The target is a polyhydroxyalkanoic acid system protein from Pseudomonadales.

Target sequence: MSSIRIEREHSLGLEAARGKAEAIAARLASDFGVSSQWAGDDLELSHSAANGRIQVEEDRVRIELKLGLMLAAMKAPIQAKIERSLEKALGQA

Starting nanobody, numbered sequentially like the target: QVQLVESGGGLVQAGGSLRLSCAASGSILSRSNSGWYRQAPGKQRELVAAIAPSGIIGYADSVKGRFTLSRDNAKNTVYLQMNSLKPEDTAVYYCNVVRRRQYWGQGTQVTVSS

A model of the two together, with the target as the first chain:
């Protein structure tokens, strides 16, 4: 089972970080077809070949994505895109 | 419902080429992950190649450099160009399209003779 787990600290606070999480999720939707929905401070990620979440906290963001076979073949570029999006979104921390 | 129509399979000598096509009945490929799996007798179905909505492509190690996946969104079709075919490429090849749900083709037989 292929999975992606990424964590980054930030000093944006919860509300700003939630906005950044939405931007990251929008990028994943356009690039890989993953949809998202909030459940509390977790932005749940869903796809028939993947599932996961972006967990938003006051001082950190955690991303977990479990990949089915089709998306696992693209794990490296998916992970690279997430890391780049996190760096851009949270780089002012 | 989305229907997938596969074509291009057949019998070919080792070293030869085939091009598989998968035409989708709806305009969904630009928003979908799509690609090809294959299954040889007595083996598990394995991913061959996949393409994301963004155009990012992944290949199984066993086919890198020999197979090329492409997509024509205007024709709503995904293609697998298979070059330098080997007997171990013999399998039923299945088109797979994934968005909110998965869609599978019926499979097309590829047989590579030595």
């Amino acid at each position: 089972m292929s999975s992606i787990r990424i964590e980054r600290e930030h000093s944006l606070g919860l509300e700003a970080a939630r906005g950044k999480a939405e931007a990251i999720a929008a990028r994943l939707a356009s690039d890989f077809g993953v949809s998202s929905q909030w459940a509390g401070d977790d932005l749940e990620l869903s796809h028939s070949a993947a599932n996961g979440r972006i967990q938003v906290e006051e001082d950190r963001v955690r991303i977990e994505l479990k990949l089915g076979l089709m998306l696992a073949a693209m794990k490296a570029p998916i992970q690279a895109k997430i890391e780049r999006s996190l760096e851009k979104a949270l780089g002012q921390a | 419902q989305v229907q997938l129509v596969e074509s291009g399979g057949g019998l070919v000598q080792a070293g030869g080429s085939l091009r598989l096509s998968c035409a989708a009945s709806g305009s969904i490929l630009s928003r979908s992950n799509s690609g090809w799996y294959r299954q040889a007798p007595g083996k598990q179905r394995e991913l061959v190649a996949a393409i994301a909505p963004s155009g990012i492509i992944g290949y199984a190690d066993s086919v890198k450099g020999r197979f090329t996946l492409s997509r024509d969104n205007a024709k709503n079709t995904v293609y697998l160009q298979m070059n330098s075919l080997k007997p171990e490429d013999t399998a039923v090849y299945y088109c797979n399209v994934v968005r909110r749900r998965q869609y599978w083709g019926q499979g097309t037989q590829v047989t590579v003779s030595s």

All structures and outcomes here are computed predictions, and none has been measured in the laboratory.

## Trial 1

I51Y/P53L, in CDR2, was predicted to be strongly deleterious relative to the parent sequence, meaning the best design so far. The binder's Ile51 had grazed the target's Met74, while Pro53 had rested against target Asp31 and Phe32. The variant could not be placed reliably on the target. Both side chains grew, so crowding was plausible, but neither could be singled out.

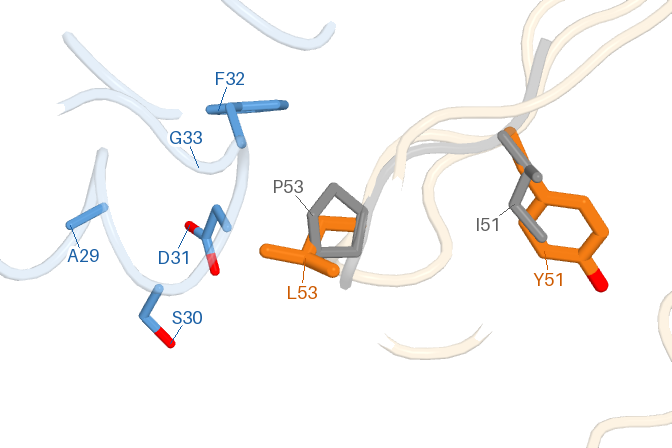
I51Y/P53L near target Asp31 and Phe32, with old side chains in gray, new ones in orange and target residues in blue. Dashes in these pictures mark polar contacts in a single prediction; a bond that most other predictions lack is treated as absent in the text.

## Trial 2

P53L/R100S was predicted to be neutral and was not kept. Leucine took over proline's packing on target Asp31 and Phe32, and neither residue at CDR3 position 100 made a lasting contact. Binder Asn33 lost its packing on target Met70. Since Leu53 was accommodated here, Tyr51 became the likelier source of trouble in trial 1.

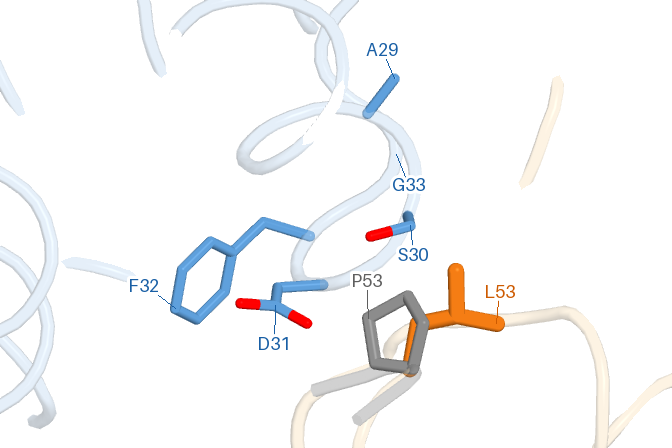
P53L beside target Asp31 and Phe32.

## Trial 3

A50G/A52T/V98A/R99G was predicted to strengthen binding and became the parent sequence. In CDR2, position 50 stayed at the fringe of target Met70 and Met74, and Thr52 packed on target Phe32 and Met74 as alanine had.

CDR3 changed more. Val98 had packed on target Met70, whereas Ala98 hydrogen-bonded through its backbone to target His47. Gly99, replacing an arginine with no stable contact, formed backbone hydrogen bonds with target Ser48, which binder Gln102 now also touched. Smaller side chains may have let the loop approach the target, although no single substitution could be credited.

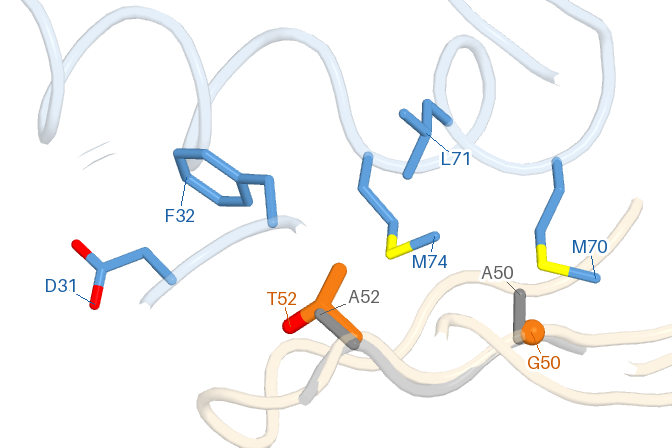
A50G/A52T with target Phe32, Met70 and Met74.

## Trial 4

The prediction for S34P/I56F was weaker binding. CDR1 position 34 only brushed target Met70, before and after. In CDR2, Phe56 kept isoleucine's contacts with target Phe32, Pro77 and Lys81 but lost Met74. Binder Asn33 and Ala98 each lost a hydrogen bond, and Asn96 left target Met70. Proline may have distorted the neighboring backbone, or the flat ring may have fitted less well than a branched chain.

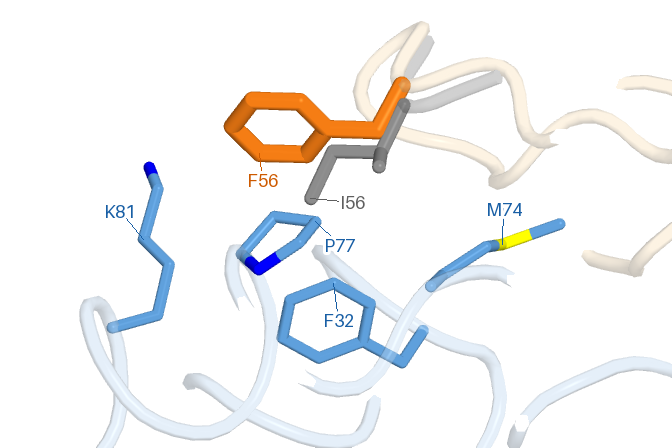
I56F among target Phe32, Met74, Pro77 and Lys81.

## Trial 5

S34T/S54A was predicted to be beneficial, and both substitutions were carried forward. Thr34 remained marginal to target Met70. In CDR2, Ala54 gave up serine's side-chain hydrogen bond to target Asp31 but kept the backbone bond and the packing, so the hydroxyl appeared dispensable. Binder Leu47 gained target Leu69, and Ile56 traded target Lys81 for Ile78, suggesting a better seat on the nonpolar helical surface.

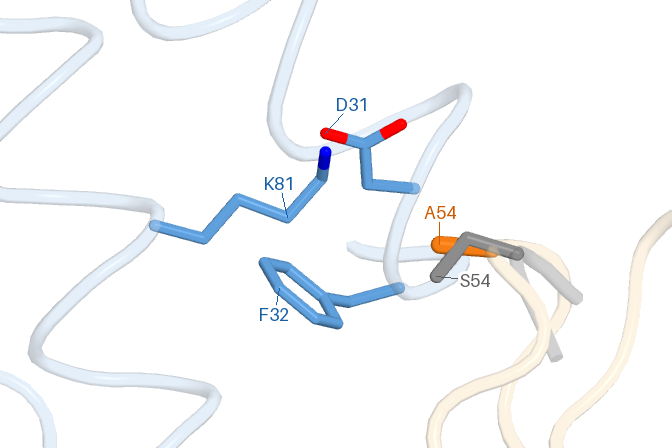
S54A next to target Asp31 and Phe32.

## Trial 6

A large loss of binding was predicted for T34P/R101H. Position 34 still skimmed target Met70, and CDR3 position 101 still skimmed target Ser48. However, binder Leu47 left target Leu69, and Ala98 lost its bond to target His47, as in the earlier Pro34 variant. Proline lacks a backbone NH and restricts the chain, so it may have disturbed the binding face indirectly.

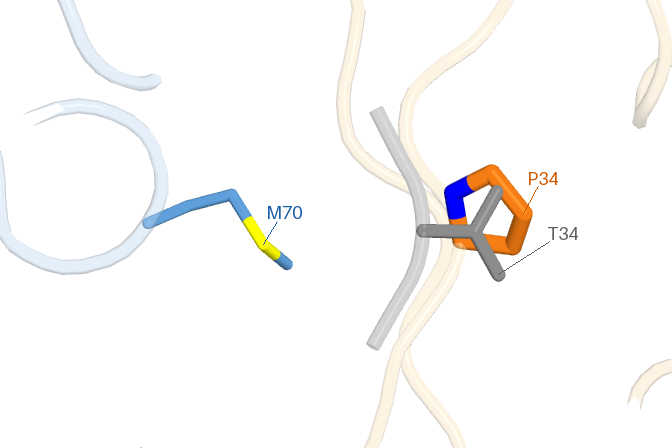
T34P near target Met70.

## Trial 7

G50Q/A54S was predicted to weaken binding greatly, and no dependable complex emerged. Binder Gly50 had lain just beside target Met70 and Met74, while Ala54 had bonded to target Asp31. Serine at 54 had been compatible with earlier complexes, so the likelier problem was a long, polar glutamine pressed toward the two methionines.

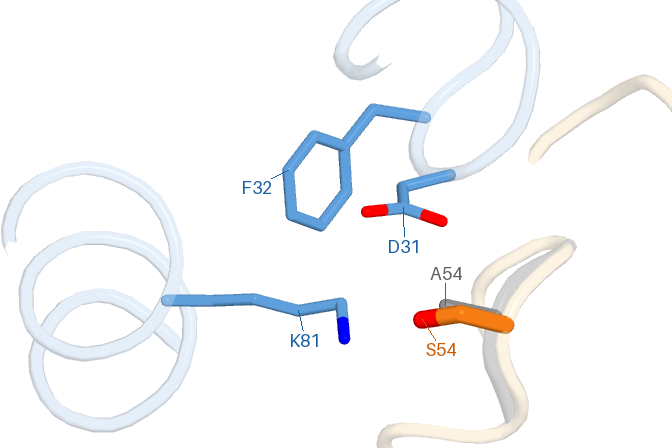
A54S overlaid on the parent pose, with target Asp31 and Phe32.

## Trial 8

L29I/R100Q was predicted to be beneficial and gave the next parent sequence. CDR1 position 29 made no persistent contact as either residue. Binder Arg100 had only grazed target Ser48, but Gln100 hydrogen-bonded to target Ser35 and to the backbones of Gly33 and Ser46. Glutamine's amide can both donate and accept hydrogen bonds, which suits this polar patch and probably explained the gain, though it was not tested alone.

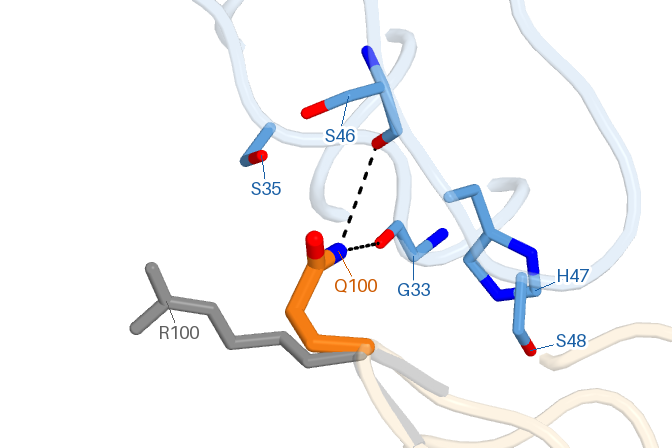
R100Q with target Gly33, Ser35, Ser46 and Ser48.

## Trial 9

For G35A/P53A, the predicted effect was strongly deleterious. In CDR1, Ala35 packed on target Met70, which glycine had hardly reached, and binder Ala98 also met that methionine. Meanwhile, Ala53 lost proline's packing on target Asp31 and Phe32, only brushing Ser30 and Asp31. The extra methionine contacts may have reflected crowding, or may simply have failed to offset the loss at Phe32.

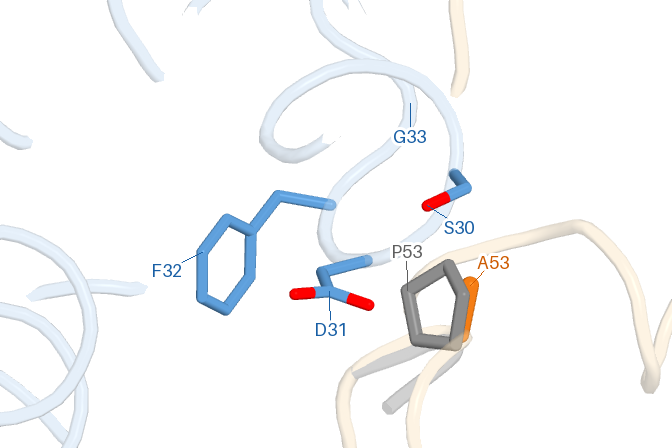
P53A facing target Ser30, Asp31 and Phe32.

## Trial 10

A54G/Q100R was predicted to weaken binding. Binder Gly54 kept the backbone bond to target Asp31 but had no methyl group to pack there. Returning to Arg100 removed the hydrogen bonds to target Gly33, Ser35 and Ser46, leaving a glancing contact with Ser48. This supported a role for glutamine, although both losses could have contributed.

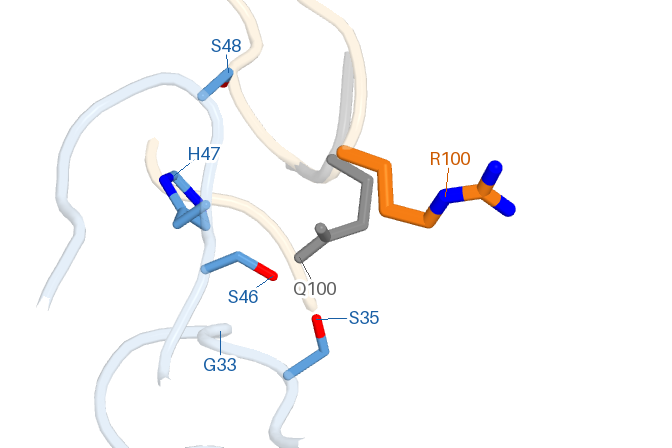
Q100R with target Gly33, Ser35, Ser46 and Ser48.

## Trial 11

Stronger binding was predicted for T52V/R101V, which became the parent sequence. Binder Val52 packed on target Phe32 and Met74 as threonine had, while position 101 stayed peripheral to target Ser48. Framework Tyr37 gained target Met70, and binder Asn33 and Asn96 lost target Leu71 and Met70, respectively. Valine has threonine's shape with a methyl in place of the hydroxyl, plausibly a better match for two hydrophobic neighbors, but removing the arginine may also have mattered.

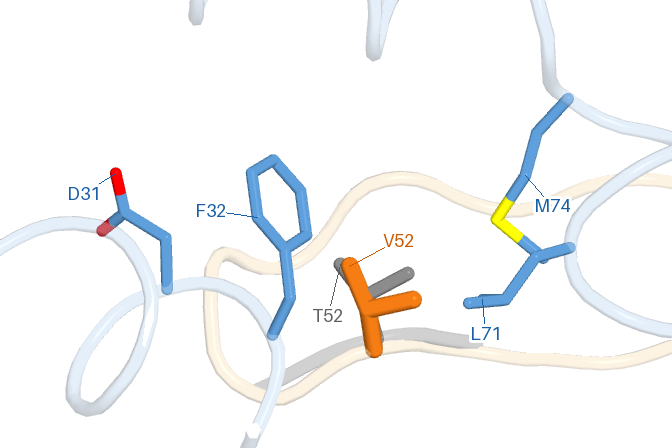
T52V against target Phe32 and Met74.

## Trial 12

N33Y/T34V/G35D/P53V was predicted to be highly deleterious, with no credible binding arrangement. Binder Asn33 had hydrogen-bonded to target His47 and the Phe32 backbone, Thr34 and Gly35 had bordered target Met70, and Pro53 had packed on target Asp31 and Phe32. A bulky ring at 33 or a charge beside the methionine could have been disruptive, but four simultaneous substitutions left the cause open.

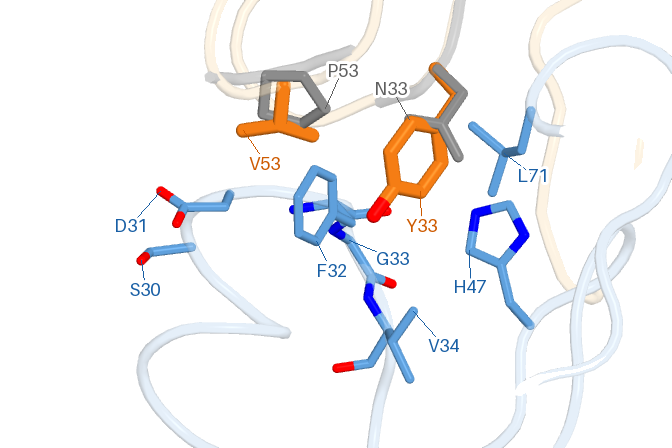
N33Y/P53V overlaid on the parent pose, with target Asp31, Phe32 and His47.

## Trial 13

P53H/V101H was predicted to weaken binding sharply and likewise gave no reliable pose. Binder Pro53 had sat against target Asp31 and Phe32, whereas Val101 had scarcely reached target Ser48. His101 had still allowed a complex in trial 6, so suspicion fell on the polar ring at 53, where nonpolar leucine had been tolerated.

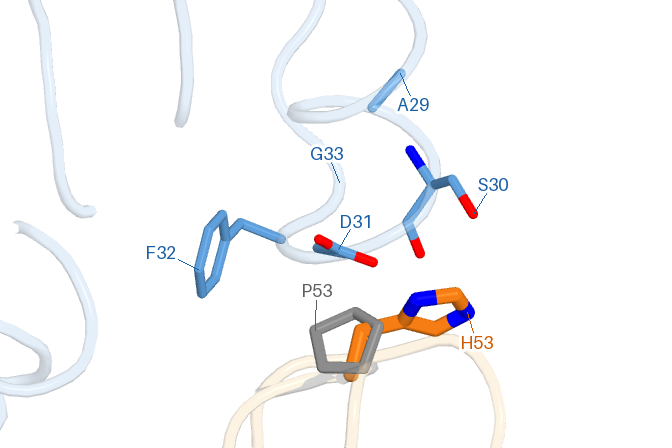
P53H beside target Asp31 and Phe32.

## Trial 14

The model predicted a strongly deleterious effect for A54S/A98D. Binder Ser54 preserved alanine's contacts with target Asp31. Asp98 retained the backbone bond to target His47, packed on that residue and added a hydrogen bond to Ser48. Yet binder Gly99 lost its bonds to Ser48, and Gln100 lost its bond to target Ser35. The aspartate seemed to gain its contacts at the expense of the surrounding network.

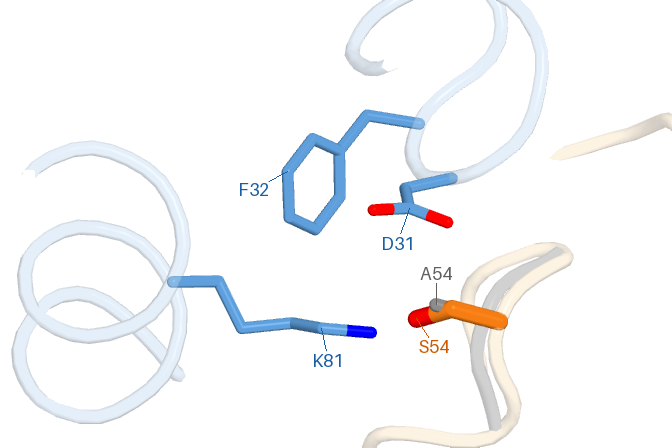
A54S near target Asp31 and Phe32.

## Trial 15

T34V/P53S was predicted to be deleterious. Binder Val34, like threonine, hardly touched target Met70. Ser53 exchanged proline's packing on target Asp31 and Phe32 for a hydrogen bond to the Ser30 backbone. Binder Gln100 regained a bond to target Gly33, but Tyr37 left Met70. As with alanine, a small residue at 53 left Phe32 less covered, and the new bonds apparently did not compensate.

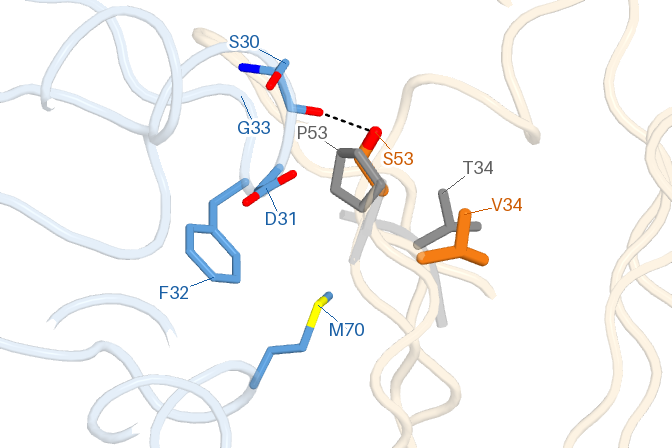
T34V/P53S with target Ser30, Asp31, Phe32 and Met70.

## Trial 16

Much weaker binding was predicted for V52A/A54G/G99R/Q100G. Binder Ala52 still reached target Phe32 and Met74, while Gly54 lost its packing on target Asp31. Arg99 kept the backbone bonds to target His47 and Ser48, so those did not require glycine. Gly100 could not replace glutamine's bonds to target Ser35 and Ser46. Binder Ala98 also lost its bond to His47, although Asn96 regained target Met70. Several losses probably added up.

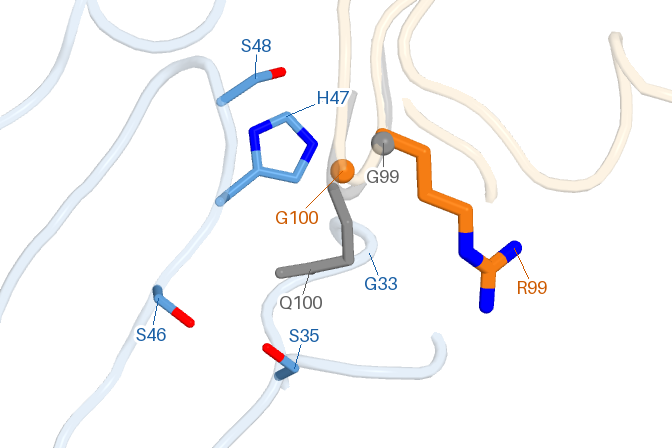
G99R/Q100G with target Ser35, Ser46, His47 and Ser48.

## Trial 17

G35L/G99S was predicted to be severely deleterious, and the binder found no convincing position. Its Gly35 had bordered target Met70, and Gly99 had bonded to target His47 and Ser48. Because even arginine at 99 had preserved those bonds, leucine at 35 was the stronger suspect. Every variant that enlarged Gly35 fared much worse, consistent with limited room, though each carried other substitutions.

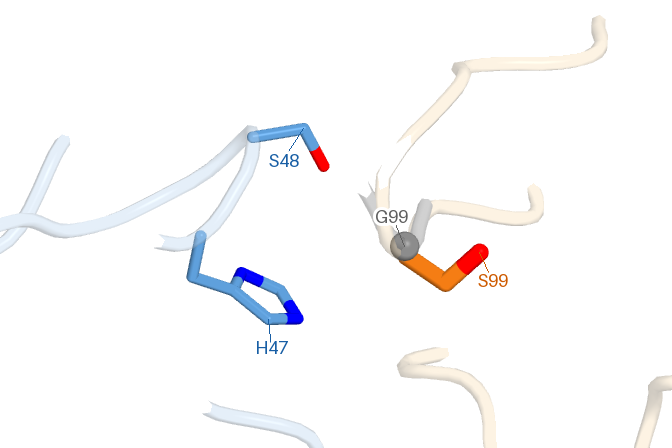
G99S next to target His47 and Ser48.

## Trial 18

N33W/I57W was predicted to weaken binding substantially. Binder Trp33 kept asparagine's hydrogen bonds to target Phe32 and His47 and added packing on Phe32 and Leu71. In CDR2, Trp57 packed on target Met74 and Ile78, where isoleucine had only grazed Met74. However, binder Val52 lost Met74, and Ile56 lost both Phe32 and Met74. The large rings appeared to displace side chains that already fitted well.

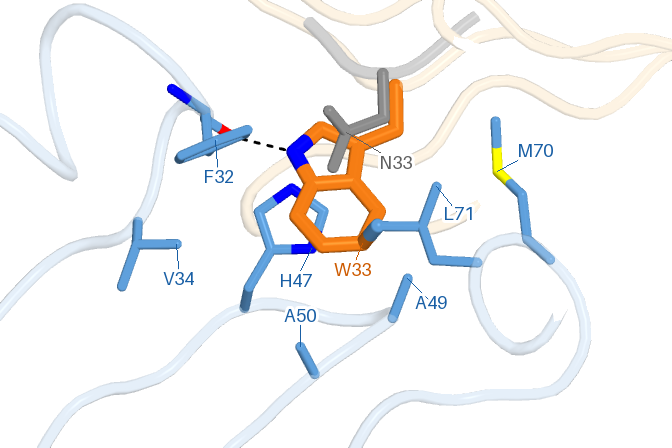
N33W among target Phe32, His47 and Leu71.

## The resulting design and its target

The best design came from trial 11 and carried L29I/S34T/A50G/A52V/S54A/V98A/R99G/R100Q/R101V. It was predicted to bind far more strongly than the starting nanobody, with a confidently modelled interface.

Final sequence: QVQLVESGGGLVQAGGSLRLSCAASGSIISRSNTGWYRQAPGKQRELVAGIVPAGIIGYADSVKGRFTLSRDNAKNTVYLQMNSLKPEDTAVYYCNVAGQVQYWGQGTQVTVSS

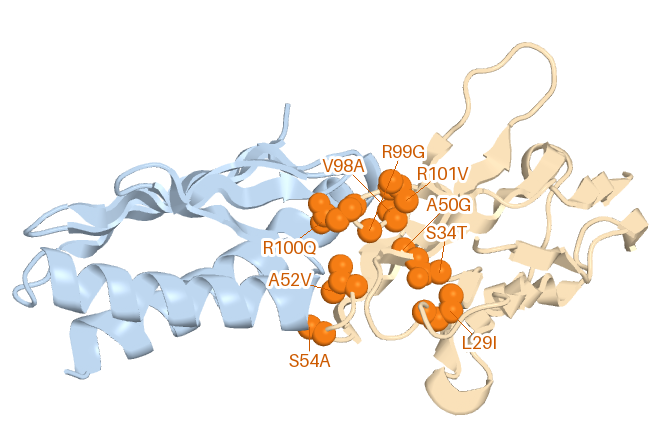
The final complex, with the target in pale blue, the binder in pale orange and side chains that differ from the start as orange spheres.

On the target's helices, the predictions favored compact, nonpolar side chains. Binder Val52 and Ile56 covered target Phe32 and Met74, Pro53 and Ala54 fitted against Asp31, and framework Tyr37 and Leu47 met Met70. Position 53 seemed to need enough nonpolar bulk to reach Phe32, as proline and leucine did.

On the target's strands and adjoining loop, they favored neutral hydrogen-bonding groups. Binder Asn33 engaged target His47 and the Phe32 backbone, the backbone of small Ala98 and Gly99 bonded to His47 and Ser48, and Gln100 reached Ser35 and Ser46.

The predictions argued for keeping binder positions 35 and 50 small, and against proline at 34, aspartate at 98 and large rings at 33, 51, 56 or 57. These warnings were inferred from combined substitutions. Throughout, extra contacts were not favored when they came at the cost of the existing packing or CDR3 hydrogen bonds.